# Fitting a helical minibinder to a HIT domain-containing protein

The site on this target, a HIT domain-containing protein from Piscirickettsiaceae, is chemically mixed. A stretch of strand offers aromatic rings, an arginine and backbone groups available for hydrogen bonding, while a neighboring helix presents mostly polar side chains. A binder has to cover the rings without burying polar groups that lack a partner. All structures and binding outcomes here are predictions, with no experimental measurement behind them.

Target sequence: MDTIITDHTPKNLEEKFENRFLYQTGDYSLMCEETKIPWLQIIPNRALDEAYVATLYGEIYRLAEYLKEKGLGPHYNVAKIGNKLPYYHIHLVFRKTDDEVWPEPIWGKDLQPDLTQTNQFHSLLSGFYS

Starting binder sequence: NEVKKELNRIVSSAYKSVSEPMLDGDAEAVYKELKKVLKQLKELKKQYAEAKKAGDDELARAYKNAILNLEVFIETAKEYLKEDGDFDFDFDQ

A model of the two together, with the target as the first chain:
Amino acid sequence: MDTIITDHTPKNLEEKFENRFLYQTGDYSLMCEETKIPWLQIIPNRALDEAYVATLYGEIYRLAEYLKEKGLGPHYNVAKIGNKLPYYHIHLVFRKTDDEVWPEPIWGKDLQPDLTQTNQFHSLLSGFYS
Amino acid sequence: NEVKKELNRIVSSAYKSVSEPMLDGDAEAVYKELKKVLKQLKELKKQYAEAKKAGDDELARAYKNAILNLEVFIETAKEYLKEDGDFDFDFDQ
Repeated sequence: MDTIITDHTPKNLEEKFENRFLYQTGDYSLMCEETKIPWLQIIPNRALDEAYVATLYGEIYRLAEYLKEKGLGPHYNVAKIGNKLPYYHIHLVFRKTDDEVWPEPIWGKDLQPDLTQTNQFHSLLSGFYS
Repeated sequence: NEVKKELNRIVSSAYKSVSEPMLDGDAEAVYKELKKVLKQLKELKKQYAEAKKAGDDELARAYKNAILNLEVFIETAKEYLKEDGDFDFDFDQ
């Protein structure tokens, strides 16, 4: 049921997901929500198969461990949900035992906004893609 | 591919040089660094055009990716400068 978005122009992605574009590789785009809980989305750019999914999840693991080392977390959730948006995306969410909704999952919660999150992610990601 | 790796380094360096003063609230430093990034973007666009003219599709895609990542980041930095107040910065240099 989930549609793969193949038009990865940043403005189209921001419109469809109503969040902020961070970075793009040849395989996916990385986006974030502007919430205090650090919350990323990984958007594949072509039809999925087993090998491609393995590659994406390997990348997500490396990204999650990198950001954890930079001070996010120490817990994180990785989930493909897609119950509301019709577009395929994978969530990467960083959690602390004292965050605003611990121990519950963030789905369906009204999370506090943080308009600086896009800039913080840009700074943190400067070492990952180089 | 060494060119792809170098382009990733260029984008990451631009992110760092602008984001650090942005997080510090130093709008003049943000403006100064952003002007450097804008000049680099123009150079990348020239190299993209050369790669396309040469028919080097792989190289052209690498430049296109780097350009795209920088352009979105530049817009984020411009939004920051607009929100920070009354300074009228000139980006055309």

The 93-residue minibinder meets the site with helices 1 and 3. Every mutation is in the binder, and each variant is compared with the parent, the best design up to that point.

## T76S

Binder Thr76, on helix 3, rests against target His122. With serine in its place, computed binding goes down, and no reliable complex emerges. Serine keeps the hydroxyl but lacks the methyl group, which may help cover the histidine ring in this parent.

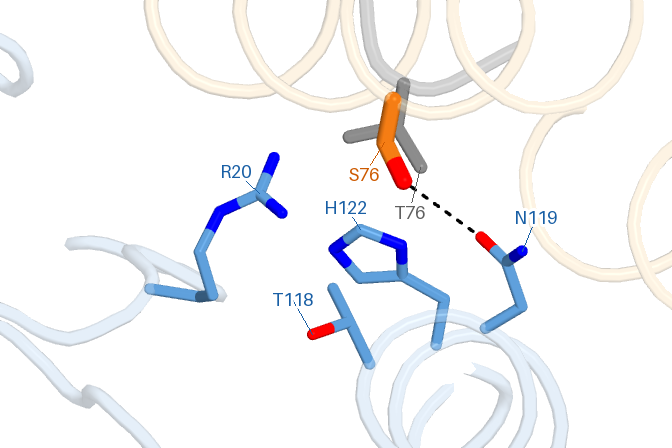
T76S near target Arg20, Thr118, Asn119 and His122, with the old side chain gray, the new one orange and target residues blue. Dashes in these pictures mark polar contacts in a single prediction; the discussion ignores those that don't recur across predictions.

## L68H

On helix 3, binder Leu68 lies against target Pro10, Phe21 and Gln24. Histidine here is disfavored by the calculation, which cannot place the binder with confidence. A flat, polar ring is probably a poor substitute for an aliphatic group on this largely nonpolar patch.

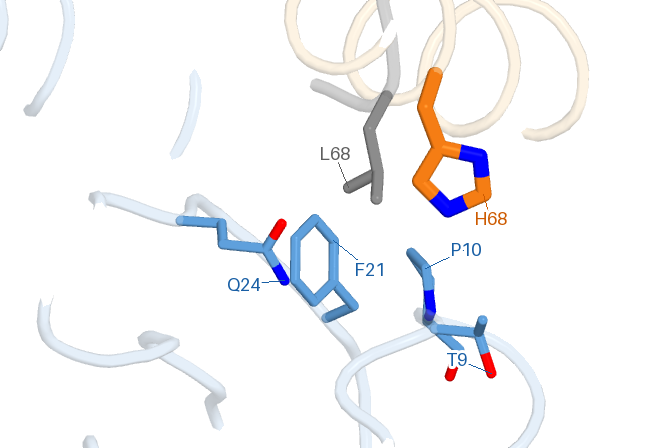
L68H with target Thr9, Pro10, Phe21 and Gln24.

## S12N + L68V

Binder Ser12, on helix 1, touches target Ser126 and hydrogen-bonds to its backbone, while Leu68 covers target Pro10, Phe21 and Gln24. Changing both leaves computed binding about level, so the parent stays.

Asn12 still touches Ser126, without the hydrogen bond, and Val68 reaches Pro10 and Gln24 but not Phe21. Elsewhere, binder Asn65 loses its backbone bond to Gln24, and Thr76 leaves His122. The contacts do not explain why these losses cost so little.

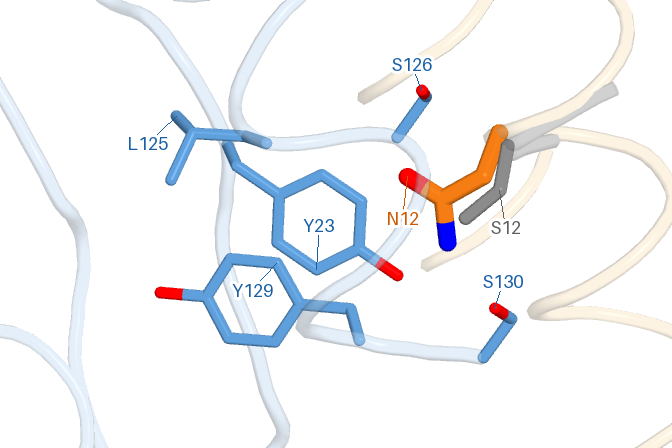
S12N with target Tyr23, Leu125, Ser126, Tyr129 and Ser130.

## L23Q

Binder Leu23, on helix 1, only grazes target Gln120 and Ser123. The glutamine variant is a poorer predicted binder, with an uncertain placement. So light a contact hardly accounts for that, though leucine may shelter the edge of the interface in a way an amide cannot.

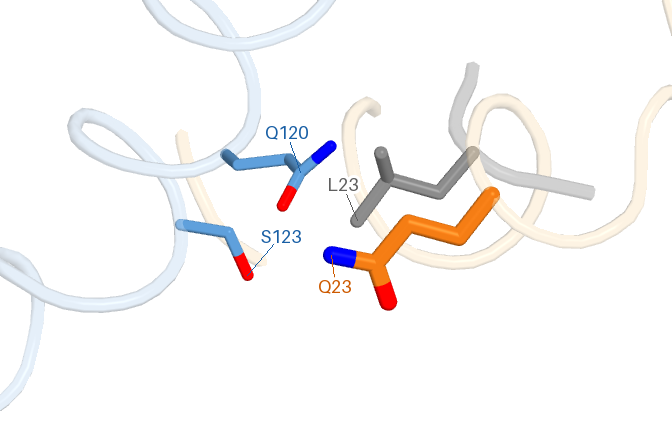
L23Q beside target Gln120 and Ser123.

## V11W + S19N

Both positions are on binder helix 1, where Val11 brushes target Tyr23 and Ser19 sits against target Ser123. The modelled interface deteriorates, and no dependable binding geometry is found. Each replacement adds bulk, so crowding is plausible, but either could be responsible.

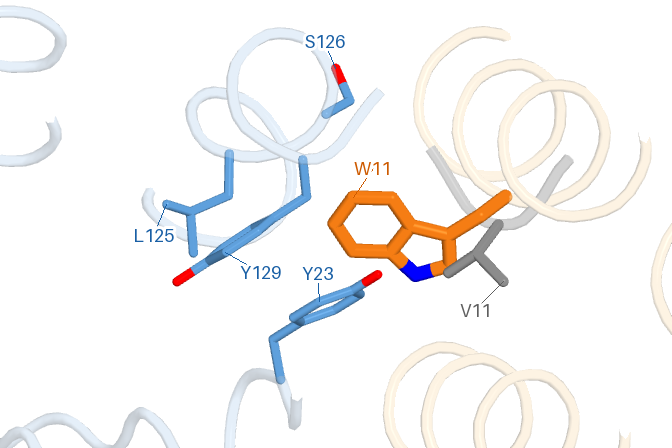
V11W among target Tyr23, Leu125, Ser126 and Tyr129.

## L23A

Alanine now replaces binder Leu23, trimming the side chain that skims target Gln120 and Ser123. The variant is predicted to bind more weakly and has no well-defined pose. Alanine is nonpolar and suits helices, so this result and L23Q together suggest that the position needs both size and hydrophobic character.

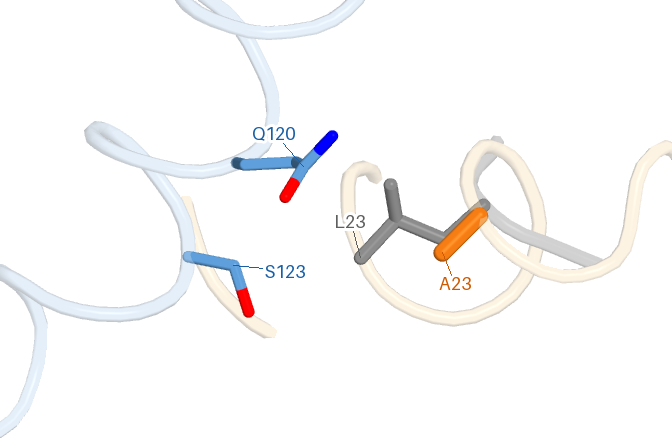
L23A beside target Gln120 and Ser123.

## E79K

Binder Glu79, on helix 3, forms a salt bridge with target Arg20. Computed binding drops when it becomes lysine, and the arrangement of the chains is left in doubt. The likely cause is that an attractive pair gives way to neighboring positive charges.

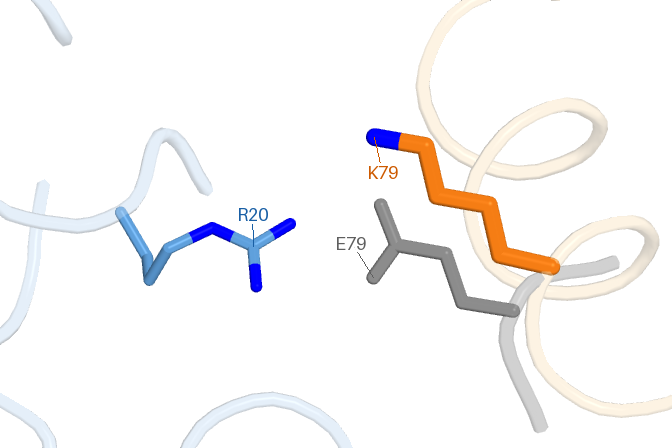
E79K opposite target Arg20.

## F73T

The ring of binder Phe73, on helix 3, lies on target His122. The calculation disfavors threonine and yields no trustworthy complex. A short, β-branched side chain probably cannot supply the broad surface that phenylalanine offers the imidazole.

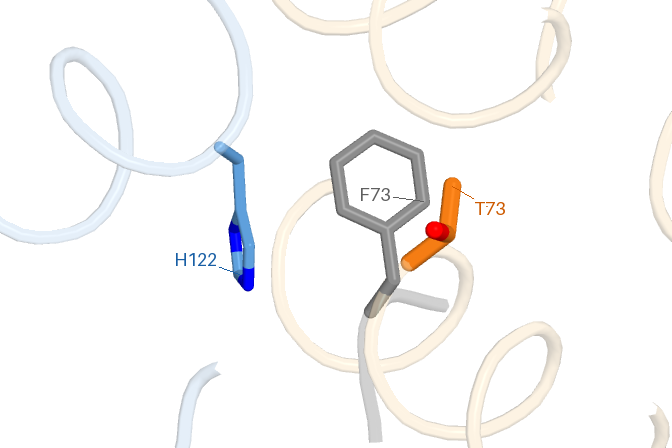
F73T near target His122, with the variant laid onto the parent's pose.

## V72A

Binder Val72, on helix 3, contacts target Pro10 and Phe21. The alanine variant is a far better predicted binder and becomes the parent.

Ala72 keeps both contacts, and binder Val11 now packs against target Tyr23. A lone methyl group may let the binder settle closer to the target, and alanine's greater helix propensity could also contribute.

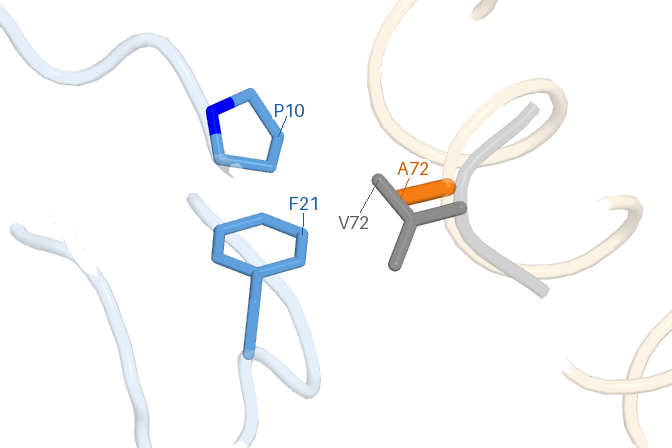
V72A against target Pro10 and Phe21.

## M22T + L23H

In the new parent, binder Met22 on helix 1 touches target Asn119, and binder Leu23 meets Asn119 and Gln120. Replacing the pair sends computed binding sharply down, with no credible docked structure. Both mutations make a hydrophobic residue more polar, which fits the earlier results at position 23, but their effects cannot be separated.

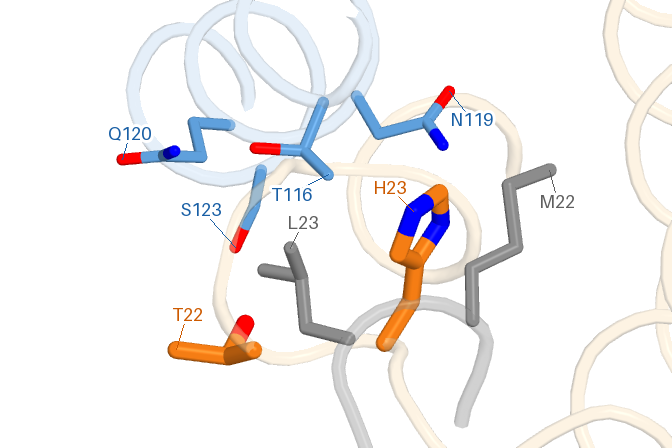
M22T + L23H near target Thr116, Asn119, Gln120 and Ser123, overlaid on the parent's pose.

## N69L

Binder Asn69, on helix 3, packs against target Tyr23 and hydrogen-bonds to the backbone of Gln24. Leucine is strongly disfavored by the calculation, and the binder's position becomes unreliable. Although similar in size, leucine has no hydrogen-bonding side chain, so it would probably leave a covered backbone group without a partner.

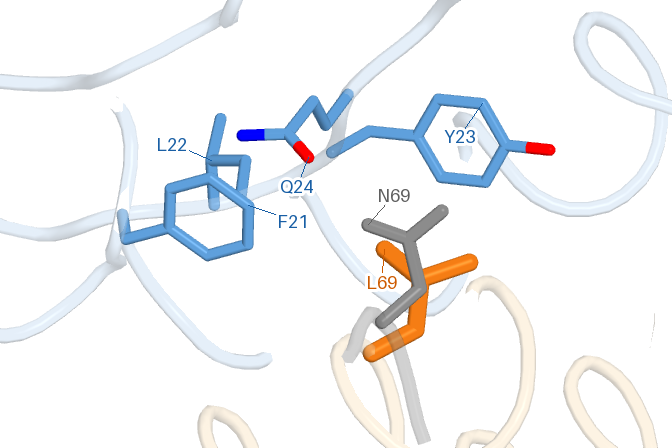
N69L along target Phe21, Leu22, Tyr23 and Gln24.

## N65Y + N69Q

Binder Asn65 and Asn69, a turn apart on helix 3, both hydrogen-bond to the backbone of target Gln24, and Asn69 also touches Tyr23. This variant is predicted to bind much more weakly, and no convincing complex forms in the model. Glutamine's extra methylene may misplace the amide, or tyrosine may be too large; the pairing leaves this open.

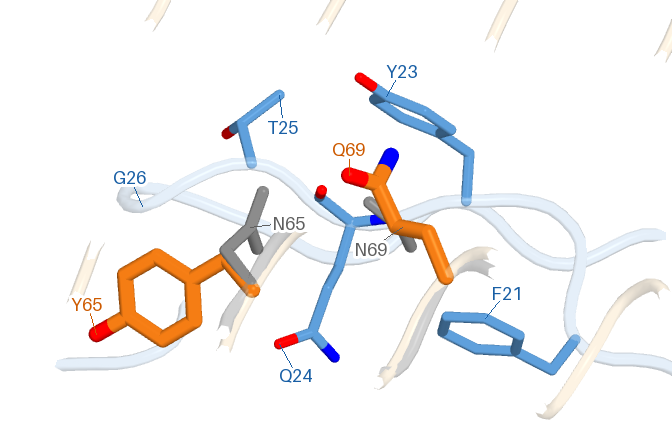
N65Y + N69Q near target Phe21, Tyr23, Gln24, Thr25 and Gly26, overlaid on the parent's pose.

## E79W

Tryptophan replaces binder Glu79, the salt-bridge partner of target Arg20. The modelled interface deteriorates severely, leaving the pose unresolved. An indole can stack with arginine in principle, but lysine and tryptophan both lack the carboxylate, which suggests that negative charge is what counts here.

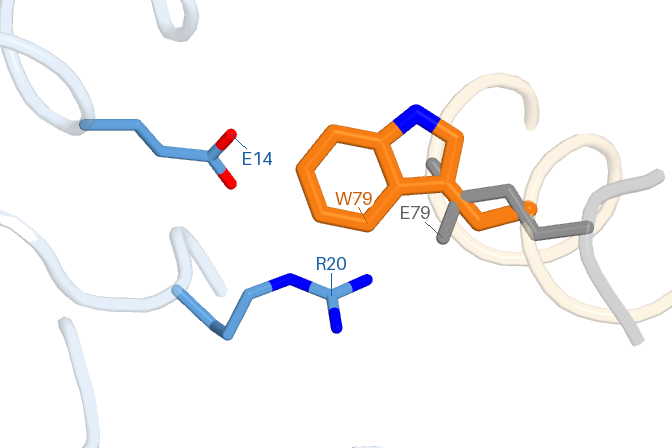
E79W with target Glu14 and Arg20.

## F73Q

Binder Phe73, which covers target His122, becomes glutamine. The result is a much poorer predicted binder with no settled orientation. Glutamine reaches farther than threonine, yet both are polar and nonaromatic, pointing to a need for the hydrophobic ring.

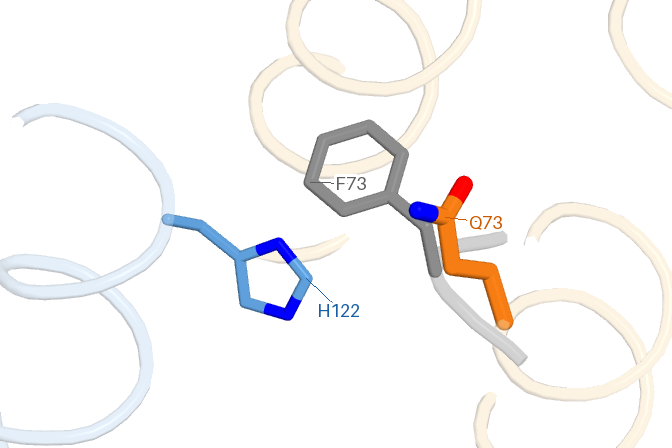
F73Q facing target His122.

## E20D + F73Y

Binder Glu20, on helix 1, makes glancing contact with target Ser123, while Phe73 lies on target His122. Computed binding falls steeply, and the complex is not modelled with confidence. Tyrosine keeps the ring but adds a hydroxyl that may not fit, whereas aspartate could weaken helix 1. Neither mutation is tested alone.

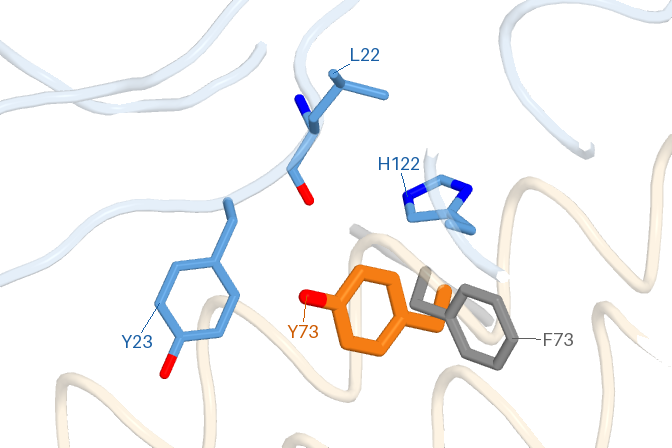
F73Y near target Leu22, Tyr23 and His122, with the variant laid onto the parent's pose.

## M22I

Binder Met22 rests on target Asn119. With isoleucine there, the design is predicted to bind more tightly, and the mutation is carried forward alongside V72A.

Ile22 touches the same residue, so the contacts alone do not explain the gain. A less flexible hydrophobic side chain may lose less freedom on binding.

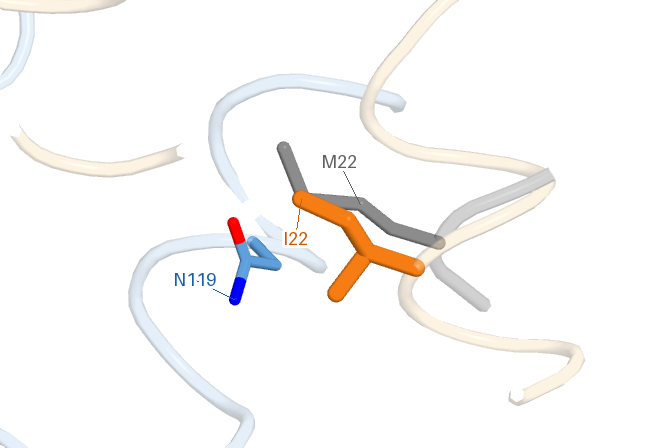
M22I against target Asn119.

## N65I + T76S

In this parent, binder Asn65 hydrogen-bonds to the backbone of target Gln24, and Thr76 hydrogen-bonds to target Arg20. The modelled interface improves with the double mutation, and both changes join the parent.

Ile65 packs against target Gln24 and Thr25, while Ser76 only brushes Arg20, Thr118, Asn119 and His122. Binder Arg61 gains a hydrogen bond to the backbone of target Gly26. The new packing and bond may outweigh the bonds given up. T76S alone was disfavored in the starting design, but the background has changed, so neither mutation can take the credit.

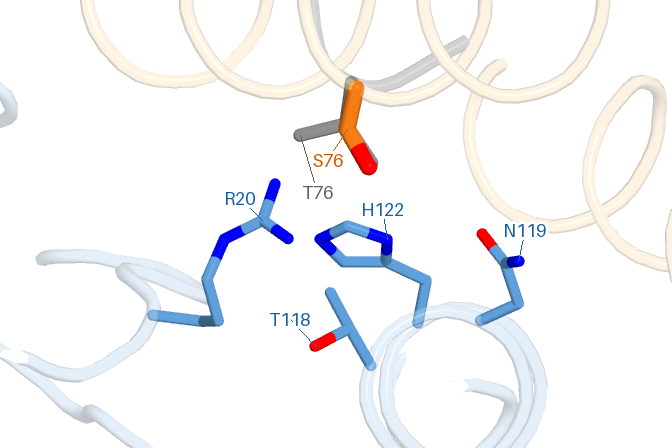
T76S with target Arg20, Thr118, Asn119 and His122.

## L68I

Binder Leu68 now packs against only target Pro10. Its isomer leaves computed binding essentially unchanged, and leucine is retained.

Ile68 keeps Pro10 and adds target Gln24. Taken with the valine and histidine variants, this suggests that aliphatic character matters more here than exact branching.

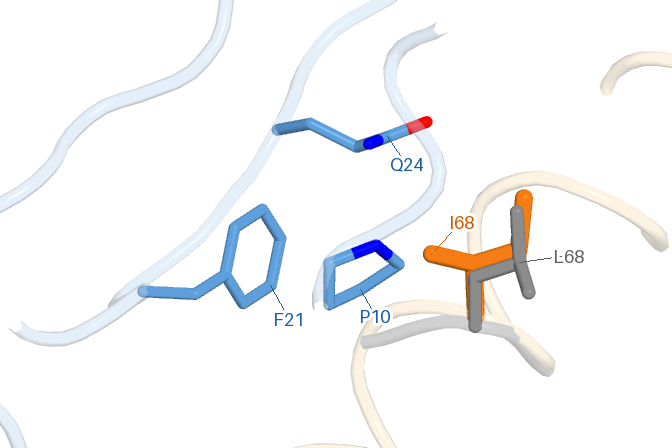
L68I with target Pro10, Phe21 and Gln24.

## S19L

Binder Ser19 sits against target His122 and Ser123. Leucine makes this a far poorer predicted binder, and the parent stands.

Leu19 keeps both contacts and reaches target Asn119. Farther along helix 1, however, binder Val11 loses target Tyr23, and Ser12 loses both its packing and its backbone hydrogen bond with target Ser130. The larger side chain probably acts as a wedge, gaining contact locally while lifting the earlier part of the helix away.

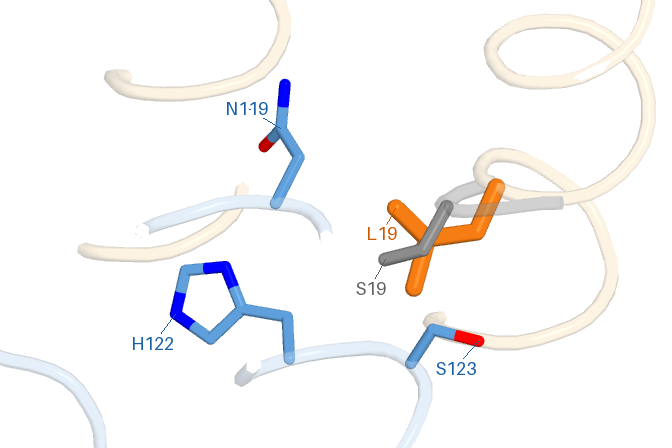
S19L against target Asn119, His122 and Ser123.

## The resulting design

The best design overall carries M22I + N65I + V72A + T76S. It is a far better predicted binder than the starting design, and its interface is modelled with confidence.

Final binder sequence: NEVKKELNRIVSSAYKSVSEPILDGDAEAVYKELKKVLKQLKELKKQYAEAKKAGDDELARAYKIAILNLEAFIESAKEYLKEDGDFDFDFDQ

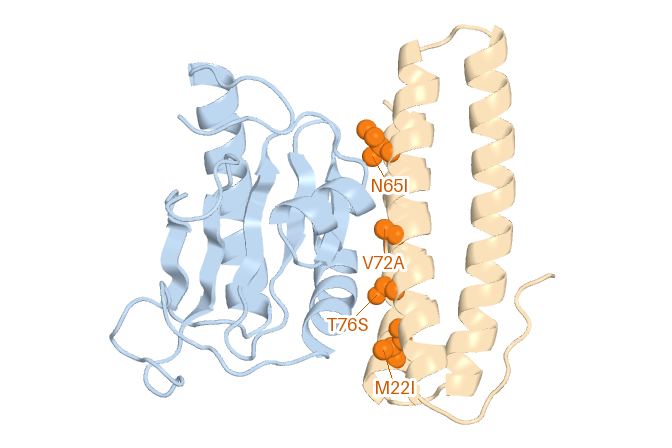
The whole final complex, with the target pale blue, the binder pale orange and side chains that differ from the start as orange spheres.

## What this target wants from a binder

On binder helix 3, the predictions favor alanine at 72 against target Pro10 and Phe21, with an aliphatic residue at 68. They favor Phe73 over target His122, the short amide of Asn69 at the Gln24 backbone, and an acid at 79 opposite Arg20. Ile65 on target Gln24 and Thr25 is supported only in combination with Ser76, in a model where binder Arg61 bonds to the Gly26 backbone.

On helix 1, the predictions favor a small residue at 19, facing target His122 and Ser123, and hydrophobic Ile22 and Leu23 near target Asn119 and Gln120. Binder Val11 and Tyr15 cover target Tyr23, and Ser12 bonds to the Ser130 backbone. Tyr15 also touches target His122 and bonds to the Leu22 backbone, though its importance is untested.

The calculations argue against extra bulk at binder positions 19 and 72, polar replacements at 23, 68 and 73, shortening Leu23, and removing the amide at 69 or the negative charge at 79. Overall, they favor small side chains where the helices appear to approach the target most closely, flanked by hydrophobic cover and well-placed polar partners.